Student: The site centres on a helical aspartate, with lysines nearby, in the ArnR1-like winged helix-turn-helix domain-containing protein from Ignisphaera aggregans. The binder is an antibody Fv, numbered sequentially along each chain.

Target: MNRKRNKLLIVMDILETLSRESIAPTRLAIHVNMPYDRLINILRELESKGLIKIVDGSHSRSVVLTDKGLKLLEELRRIKNILSEYGLL

Starting design: VH: EVQLLESGGGLVQPGGSLRLTCATSGFTISDYRMSWVRQAPGKGLEWVSSYGAGVDYTYYADSVKGRFTISRDNSKSTLSLHMNSLRAEDSALYFCAKVLEPYVPGRAFDSWGQGTLVTVSS VL: DIQMTQSPSTLSASVGDRVTITCRASQSISNYRAWYQQKPGKAPKLLIYTADNLYSGVPSRFSGSGSGTEFTLTISSLQPDDFATYYCQHSEGAYYTFGQGTKVEIK

The two are predicted to dock like this:
């Protein structure tokens, strides 16, 4: 769909991306097609809930998915599959 | 200093059961993904199971799913592997391992125990 | 599924040689890639994590590189302490896959 994503779809896009790679916040913003300032606010919220972690390196930051975030992603995938089985996606 | 010490290995008949224990110190066990990795004699490394960091979620290799159960006791700082329905192919040195960074899945194992040997033979 | 092939299986080299060990995946993989050294009767030791980061205390002659489907461990000048078996590893989500190992023997 090329319409605006709701927050759930945005969060799922973020978690899906992080399940495959650790990534700098600037590159993650490009990957999920979102302005940097909006992404940073979402990441801080997700980090406060323990779903992701922003890891500081000497010269760069990266965003990584926690085990709690991975669990949420797995539940979201399961729900998506169920909805697809009923033709609701 | 991070330390991991496995115990509970031994000789067991096919179909038998064993409980492996990994005593840990020098870190908060619940902050890290903890894993069991095994190595059959003369063979390479094979991941067996992991206990998630900061959660009560568990993960298993397909080869052991349904037969092995991983558990964590945060108050005793121990990781355990309950192995049931053991087969000859489960014979290996079993290592306990800790990931490098807290709360981050899929990271490399920076600390390993010495391993405990499991031999499944009649 | 992603298949991992590590090569060579065995490598003979002299002290001072540049040694390269390759791990190849059947498709592009994540940057959660690592290298371990293991000596007989010992647990593995982490050398390289997240593709190219040198683990604390590992000599600088060890380096990791590669992208896409291949990644390598390089020892720039082999030392007597470096004969061991080396394993590549990648992870995706909750799952880990190791290469079959490369035994480095000193001539």
């Amino acid at each position: 769909m090329n319409r605006k994503r709701n927050k759930l779809l945005i969060v799922m896009d973020i978690l899906e991306t992080l399940s495959r790679e650790s990534i700098a916040p600037t590159r993650l913003a490009i990957h999920v097609n979102m302005p940097y300032d909006r992404l940073i606010n979402i990441l801080r919220e997700l980090e406060s809930k323990g779903l992701i972690k922003i890891v500081d390196g000497s010269h760069s930051r990266s965003v990584v998915l926690t085990d709690k975030g991975l669990k949420l992603l797995e539940e979201l995938r399961r729900i998506k599959n169920i909805l697809s089985e009923y033709g609701l996606l | 200093e991070v330390q991991l010490l496995e115990s509970g290995g031994g000789l067991v008949q096919p179909g038998g059961s064993l409980r492996l224990t990994c005593a840990t110190s020098g870190f908060t066990i619940s902050d890290y993904r903890m894993s069991w990795v095994r190595q059959a004699p003369g063979k390479g490394l094979e991941w067996v199971s992991s206990y998630g960091a900061g959660v009560d979620y568990t993960y298993y290799a397909d080869s052991v799913k349904g037969r092995f159960t991983i558990s964590r006791d945060n108050s005793k700082s121990t990781l355990s592997l309950h192995m049931n329905s053991l087969r000859a192919e489960d014979s290996a040195l079993y290592f306990c391992a800790k990931v490098l960074e807290p709360y981050v899945p899929g990271r490399a194992f920076d600390s390993w125990g010495q391993g405990t040997l499991v031999t499944v033979s009649s | 599924d992603i298949q991992m092939t590590q090569s060579p299986s065995t490598l003979s080299a002299s002290v001072g040689d540049r040694v390269t060990i390759t791990c190849r995946a059947s498709q592009s993989i994540s940057n959660y890639r690592a290298w371990y050294q293991q000596k007989p009767g010992k647990a593995p030791k982490l050398l390289i994590y997240t593709a190219d980061n040198l683990y604390s205390g590992v000599p600088s002659r060890f380096s990791g590189s590669g992208s896409g489907t291949e990644f390598t461990l390089t020892i720039s000048s082999l030392q007597p302490d470096d004969f061991a078996t080396y394993y590549c590893q990648h992870s995706e989500g909750a799952y880990y896959t190791f290469g079959q190992g490369t035994k480095v023997e000193i001539k």

Tutor: That aspartate is the target's D67. The heavy chain meets it and its helix, while the light chain lies against target residues R20 to S22. All structures and binding changes here are computed, not measured. Each step alters the template, the best design so far.

Student: Heavy-chain G52, in CDR-H2, only grazes target D67. Is G52N favourable for binding?

Tutor: No, it is predicted to be very unfavourable. No reliable binding pose emerges, so there are no contacts to interpret. Perhaps asparagine needs more room than glycine leaves.

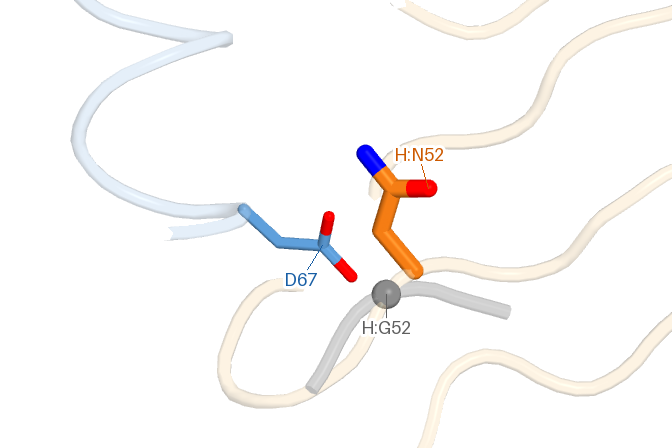
Heavy-chain G52N near D67, with the old side chain gray, the new one orange and target residues blue. The close-ups each come from a single predicted structure, whose polar contacts are dashed; the description keeps to bonds found in a majority of the models.

Student: With heavy-chain G52A at that same spot, does binding go down?

Tutor: No, predicted binding stays about level. The alanine and heavy-chain A53 both rest against D67, and heavy-chain Y59 gains a hydrogen bond to target E74. A methyl group apparently fits, but brings no clear benefit, so glycine stays.

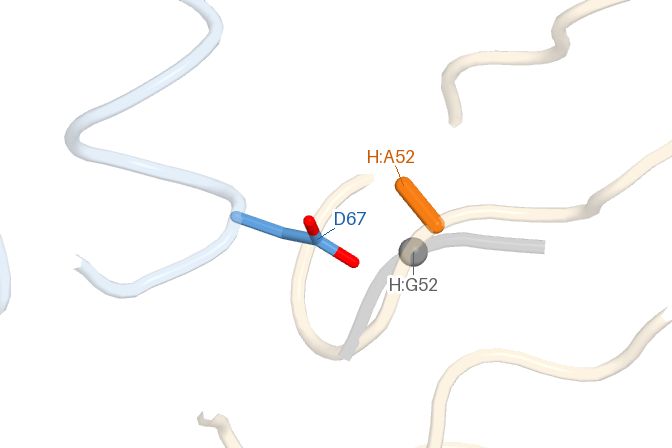
Heavy-chain G52A with target D67.

Student: Heavy-chain P102, in CDR-H3, brushes target K53. Characterise the effect of P102V.

Tutor: Neutral: predicted binding is essentially unaltered. Valine makes no lasting contact. The rest of the loop trades some packing along target V64 to T66, while the light chain gains hydrogen bonds to the backbone at L18 and R20. These shifts may cancel, and the template keeps proline.

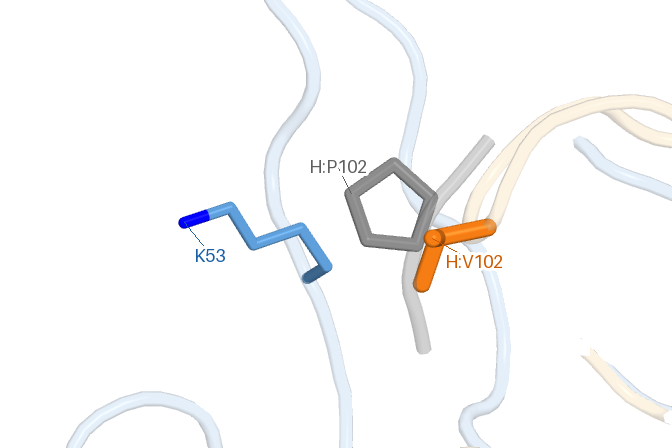
Heavy-chain P102V with target K53.

Student: Heavy-chain Y103 skims target K53, L65, T66 and D67. Is binding gained or reduced with Y103F?

Tutor: Neither, by prediction, and the change is dropped. Phenylalanine lies against K53, and light-chain E92 gains a salt bridge to target R20. The tyrosine hydroxyl seems to contribute little.

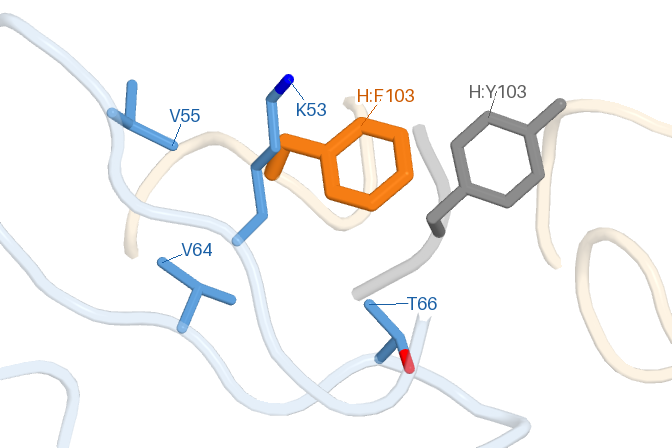
Heavy-chain Y103F with target K53, V55, V64 and T66, the old binder overlaid on the new pose.

Student: Is heavy-chain Y103G, which removes that lightly touching ring altogether, favourable?

Tutor: Yes, it is predicted to be favourable, and it enters the template. Glycine hardly reaches target K53 and V55, and heavy-chain V104 and P105 lose packing along V64 to T66. However, heavy-chain R107 now hydrogen-bonds to the target's S19 backbone, heavy-chain A53 rests on D67, and heavy-chain V55 reaches target K71. Shedding the ring may let the loops settle more comfortably.

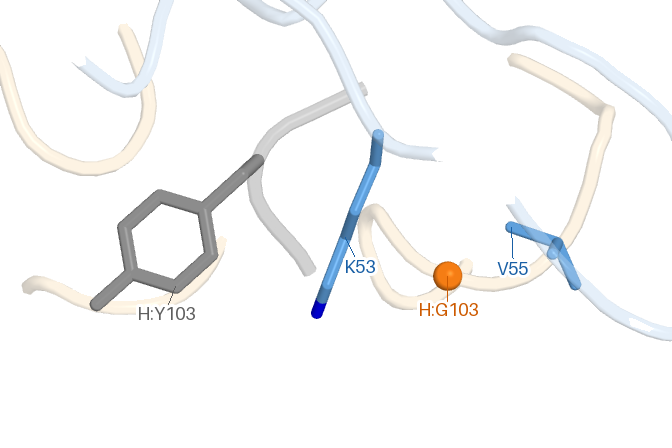
Heavy-chain Y103G with target K53 and V55, the old binder overlaid on the new pose.

Student: After heavy-chain R107Q, which replaces the arginine bonded to the S19 backbone, does binding go down?

Tutor: Yes, predicted binding falls, so arginine stays. Glutamine finds no stable partner, and heavy-chain A53 and V55 lose packing on the D67 helix. Arginine's reach and positive charge probably suit the backbone oxygens exposed where the S19 helix ends.

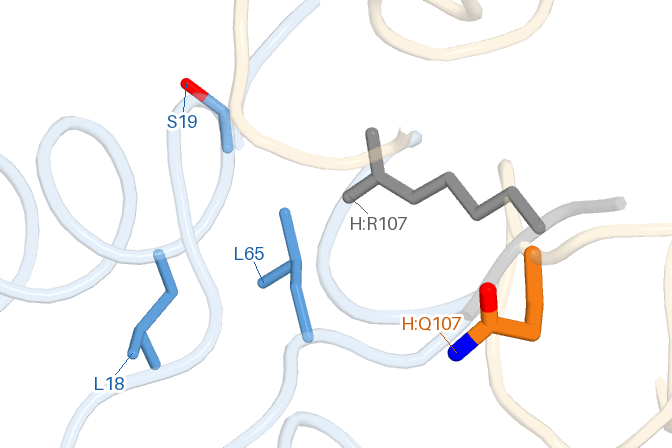
Heavy-chain R107Q with target L18, S19 and L65.

Student: Heavy-chain A53 sits against D67 and hydrogen-bonds to it through its own backbone. Characterise the effect of A53K.

Tutor: Strongly unfavourable: predicted binding suffers badly, and no trustworthy pose remains. Lysine beside aspartate sounds attractive, but its length may be impossible to accommodate here.

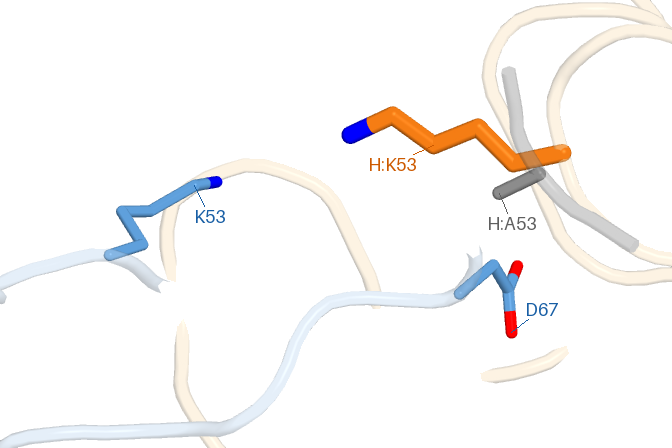
Heavy-chain A53K with target K53 and D67.

Student: Is binding gained or reduced when heavy-chain A53Y puts a ring at that D67 contact?

Tutor: Reduced, in the prediction. Tyrosine keeps the backbone hydrogen bond, adds another to D67's backbone and touches T66. Yet heavy-chain V55 comes away from D67 and K71. The ring seems to win its own contacts at a neighbour's expense.

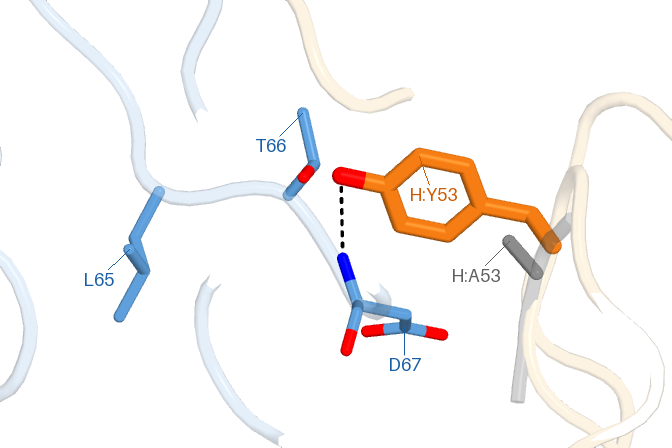
Heavy-chain A53Y with target L65, T66 and D67.

Student: Is heavy-chain A53D, a shorter side chain facing D67, favourable?

Tutor: No, it is predicted to be unfavourable. The backbone bond survives, but two negative charges now sit close together and probably repel. Heavy-chain V55 loses K71, and heavy-chain R107 loses S19.

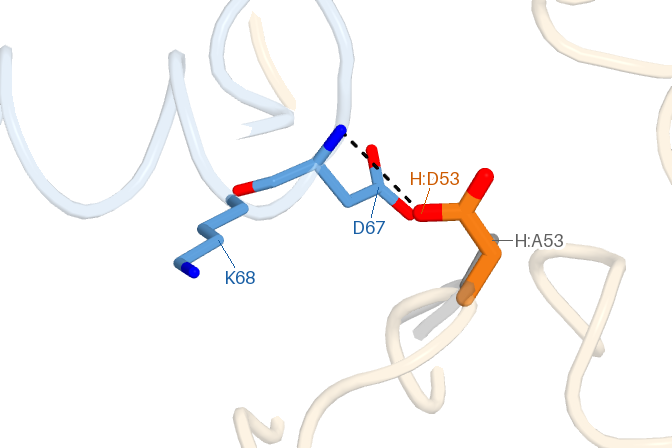
Heavy-chain A53D with target D67 and K68.

Student: Heavy-chain A53N offers D67 a similar shape without the charge. Does binding go down?

Tutor: Yes, it is predicted to drop. Asparagine still holds D67, but heavy-chain V55 and R107 again lose contacts, despite gains at target V64 and L18. Charge therefore cannot be the whole explanation. Every replacement here is larger than alanine, which suggests that space is the limit. Alanine stays.

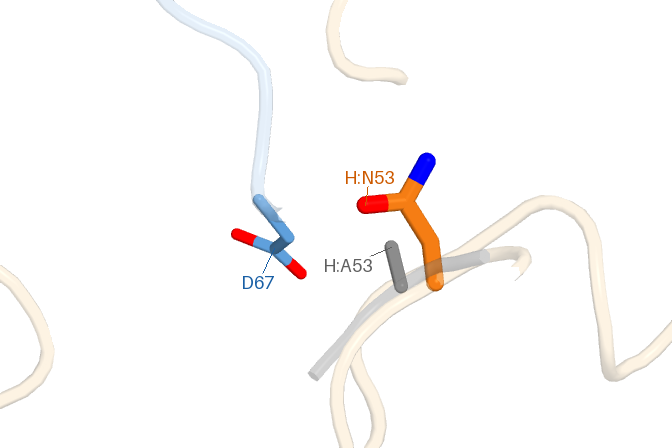
Heavy-chain A53N with target D67.

Student: Heavy-chain Y59, also in CDR-H2, leans on target E74. Characterise the effect of Y59W.

Tutor: Very favourable: predicted binding improves greatly, and the template takes the change. Tryptophan spans D67, L70 and E74, successive turns on one helix face, and hydrogen-bonds to E74. Its broad ring probably covers the hydrophobic leucine while its NH serves the glutamate.

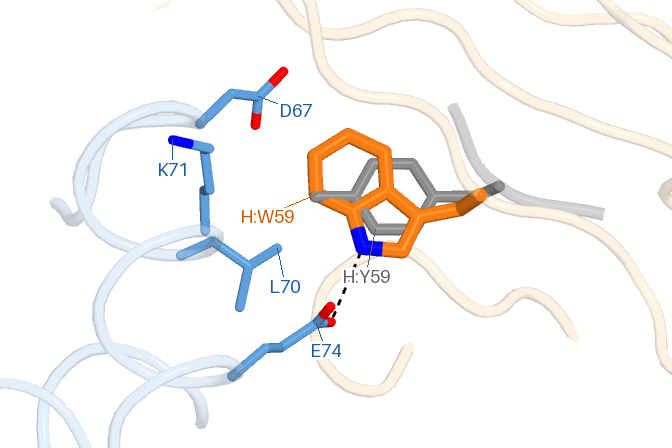
Heavy-chain Y59W with target D67, L70, K71 and E74.

Student: Heavy-chain R33, in CDR-H1, forms a salt bridge with D67. Is binding gained or reduced with R33N?

Tutor: Sharply reduced, the prediction says. Asparagine holds no consistent contact, and the antibody adopts a different pose. Being short and neutral, it cannot replace the charge pair, which likely anchors the binder. Arginine is kept.

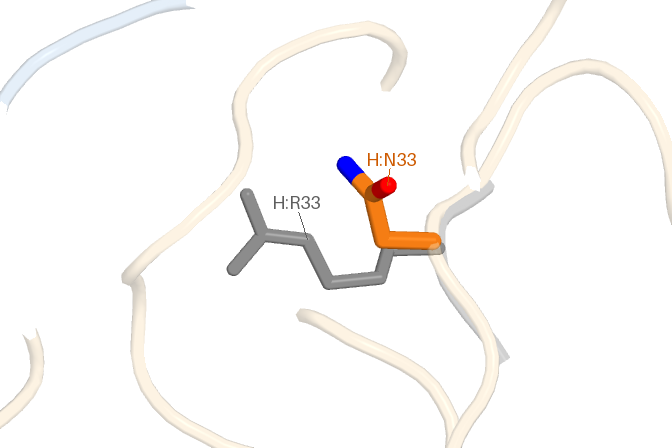
Heavy-chain R33N, the old binder overlaid on the new pose, with no target residue near enough to draw.

Student: Light-chain S30, in CDR-L1, touches target R20. Is S30Y favourable?

Tutor: Yes, predicted binding improves, and tyrosine joins the template. It lies against both R20 and E21, whose long side chains plausibly give a flat ring something to rest on. Light-chain N31 also gains hydrogen bonds to the backbone and side chain of target S22, and heavy-chain R107 gains one to the L18 backbone.

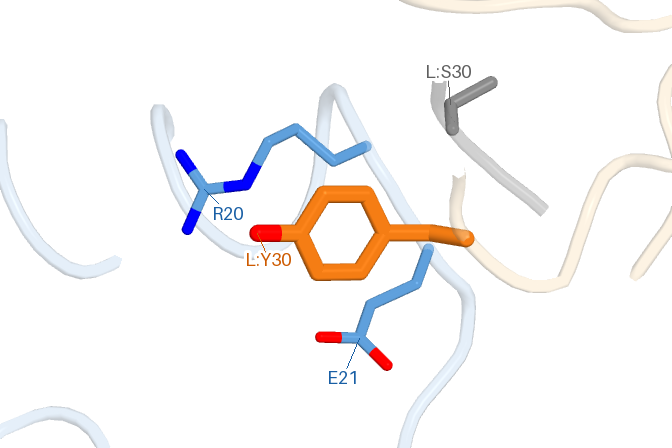
Light-chain S30Y with target R20 and E21.

Student: Heavy-chain G52 still makes only glancing contact with D67. After G52D, does binding go down?

Tutor: Yes, steeply in the prediction, so glycine remains. The pose changes and the aspartate has no lasting target contact. Repulsion from D67 may contribute, but neutral asparagine also fares badly while alanine is tolerated, pointing to a shortage of room.

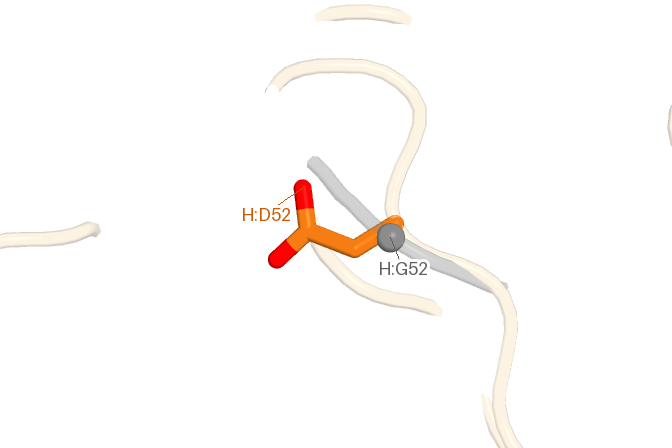
Heavy-chain G52D, the old binder overlaid on the new pose, with no target residue near enough to draw.

Student: Heavy-chain Y57 lies on target K71 and hydrogen-bonds to E74. Characterise the effect of Y57W.

Tutor: Neutral: computed binding is much the same. Tryptophan does both jobs but reaches no new partner. Either ring seems sufficient, and the template retains tyrosine.

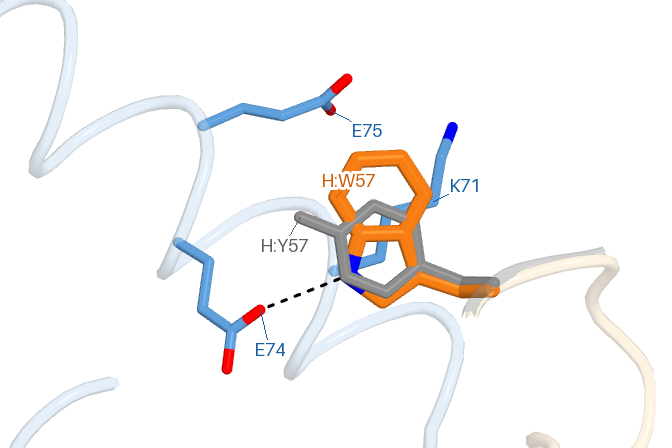
Heavy-chain Y57W with target K71, E74 and E75.

Student: Light-chain N31 touches target E21 and hydrogen-bonds to S22's backbone and side chain. Is binding gained or reduced with N31K?

Tutor: Reduced, according to the prediction. Lysine touches both residues, keeps a hydrogen bond to S22 and bonds to E21 through its own backbone, but forms no salt bridge. The bond to S22's backbone disappears, as does heavy-chain R107's bond to L18. Asparagine's compact amide probably fits this loop better, so it stays.

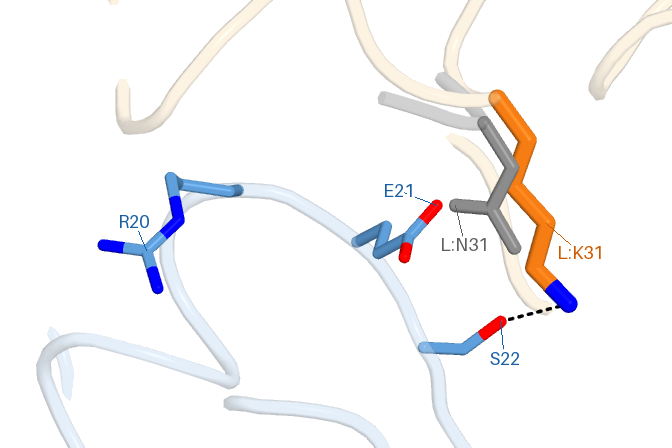
Light-chain N31K with target R20, E21 and S22.

Student: Which design comes out best overall?

Tutor: The one carrying heavy-chain Y103G+Y59W and light-chain S30Y. It is predicted to bind far better than the starting design, with a confidently modelled interface.

Final design: VH: EVQLLESGGGLVQPGGSLRLTCATSGFTISDYRMSWVRQAPGKGLEWVSSYGAGVDYTWYADSVKGRFTISRDNSKSTLSLHMNSLRAEDSALYFCAKVLEPGVPGRAFDSWGQGTLVTVSS VL: DIQMTQSPSTLSASVGDRVTITCRASQSIYNYRAWYQQKPGKAPKLLIYTADNLYSGVPSRFSGSGSGTEFTLTISSLQPDDFATYYCQHSEGAYYTFGQGTKVEIK

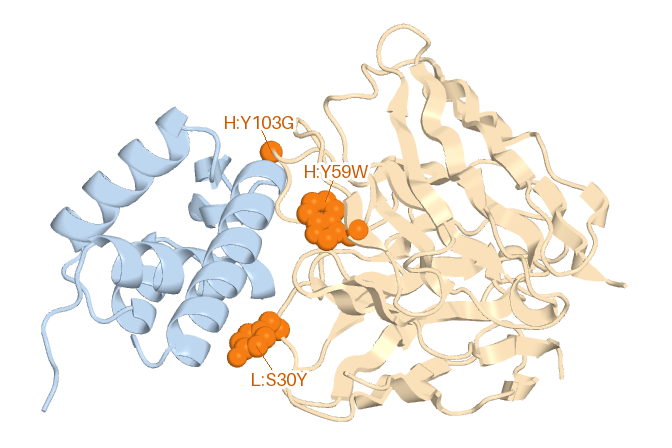
The whole final complex, with the target pale blue, the binder pale orange and the side chains that differ from the start as orange spheres.

Student: So what does this target want from a binder?

Tutor: At target D67, the predictions favour a salt bridge from heavy-chain R33 and very small residues alongside: glycine or alanine at heavy-chain 52, and alanine at 53, whose backbone bonds to the aspartate. Along the same helix, they favour heavy-chain V55 against K68 and K71, tyrosine or tryptophan at heavy-chain 57, and above all tryptophan at 59, covering L70 and bonding to E74.

At the other patch, they favour heavy-chain R107 reaching the target's L18 and S19 backbone, light-chain Y30 beside Y32 on R20 and E21, and light-chain N31 bonding to S22. At heavy-chain 103, glycine is preferred to either ring tried.

They argue against anything larger than alanine at heavy-chain 52 or 53, against trading either of those arginines for a neutral amide, and against adding lysine merely because an acidic target residue is nearby.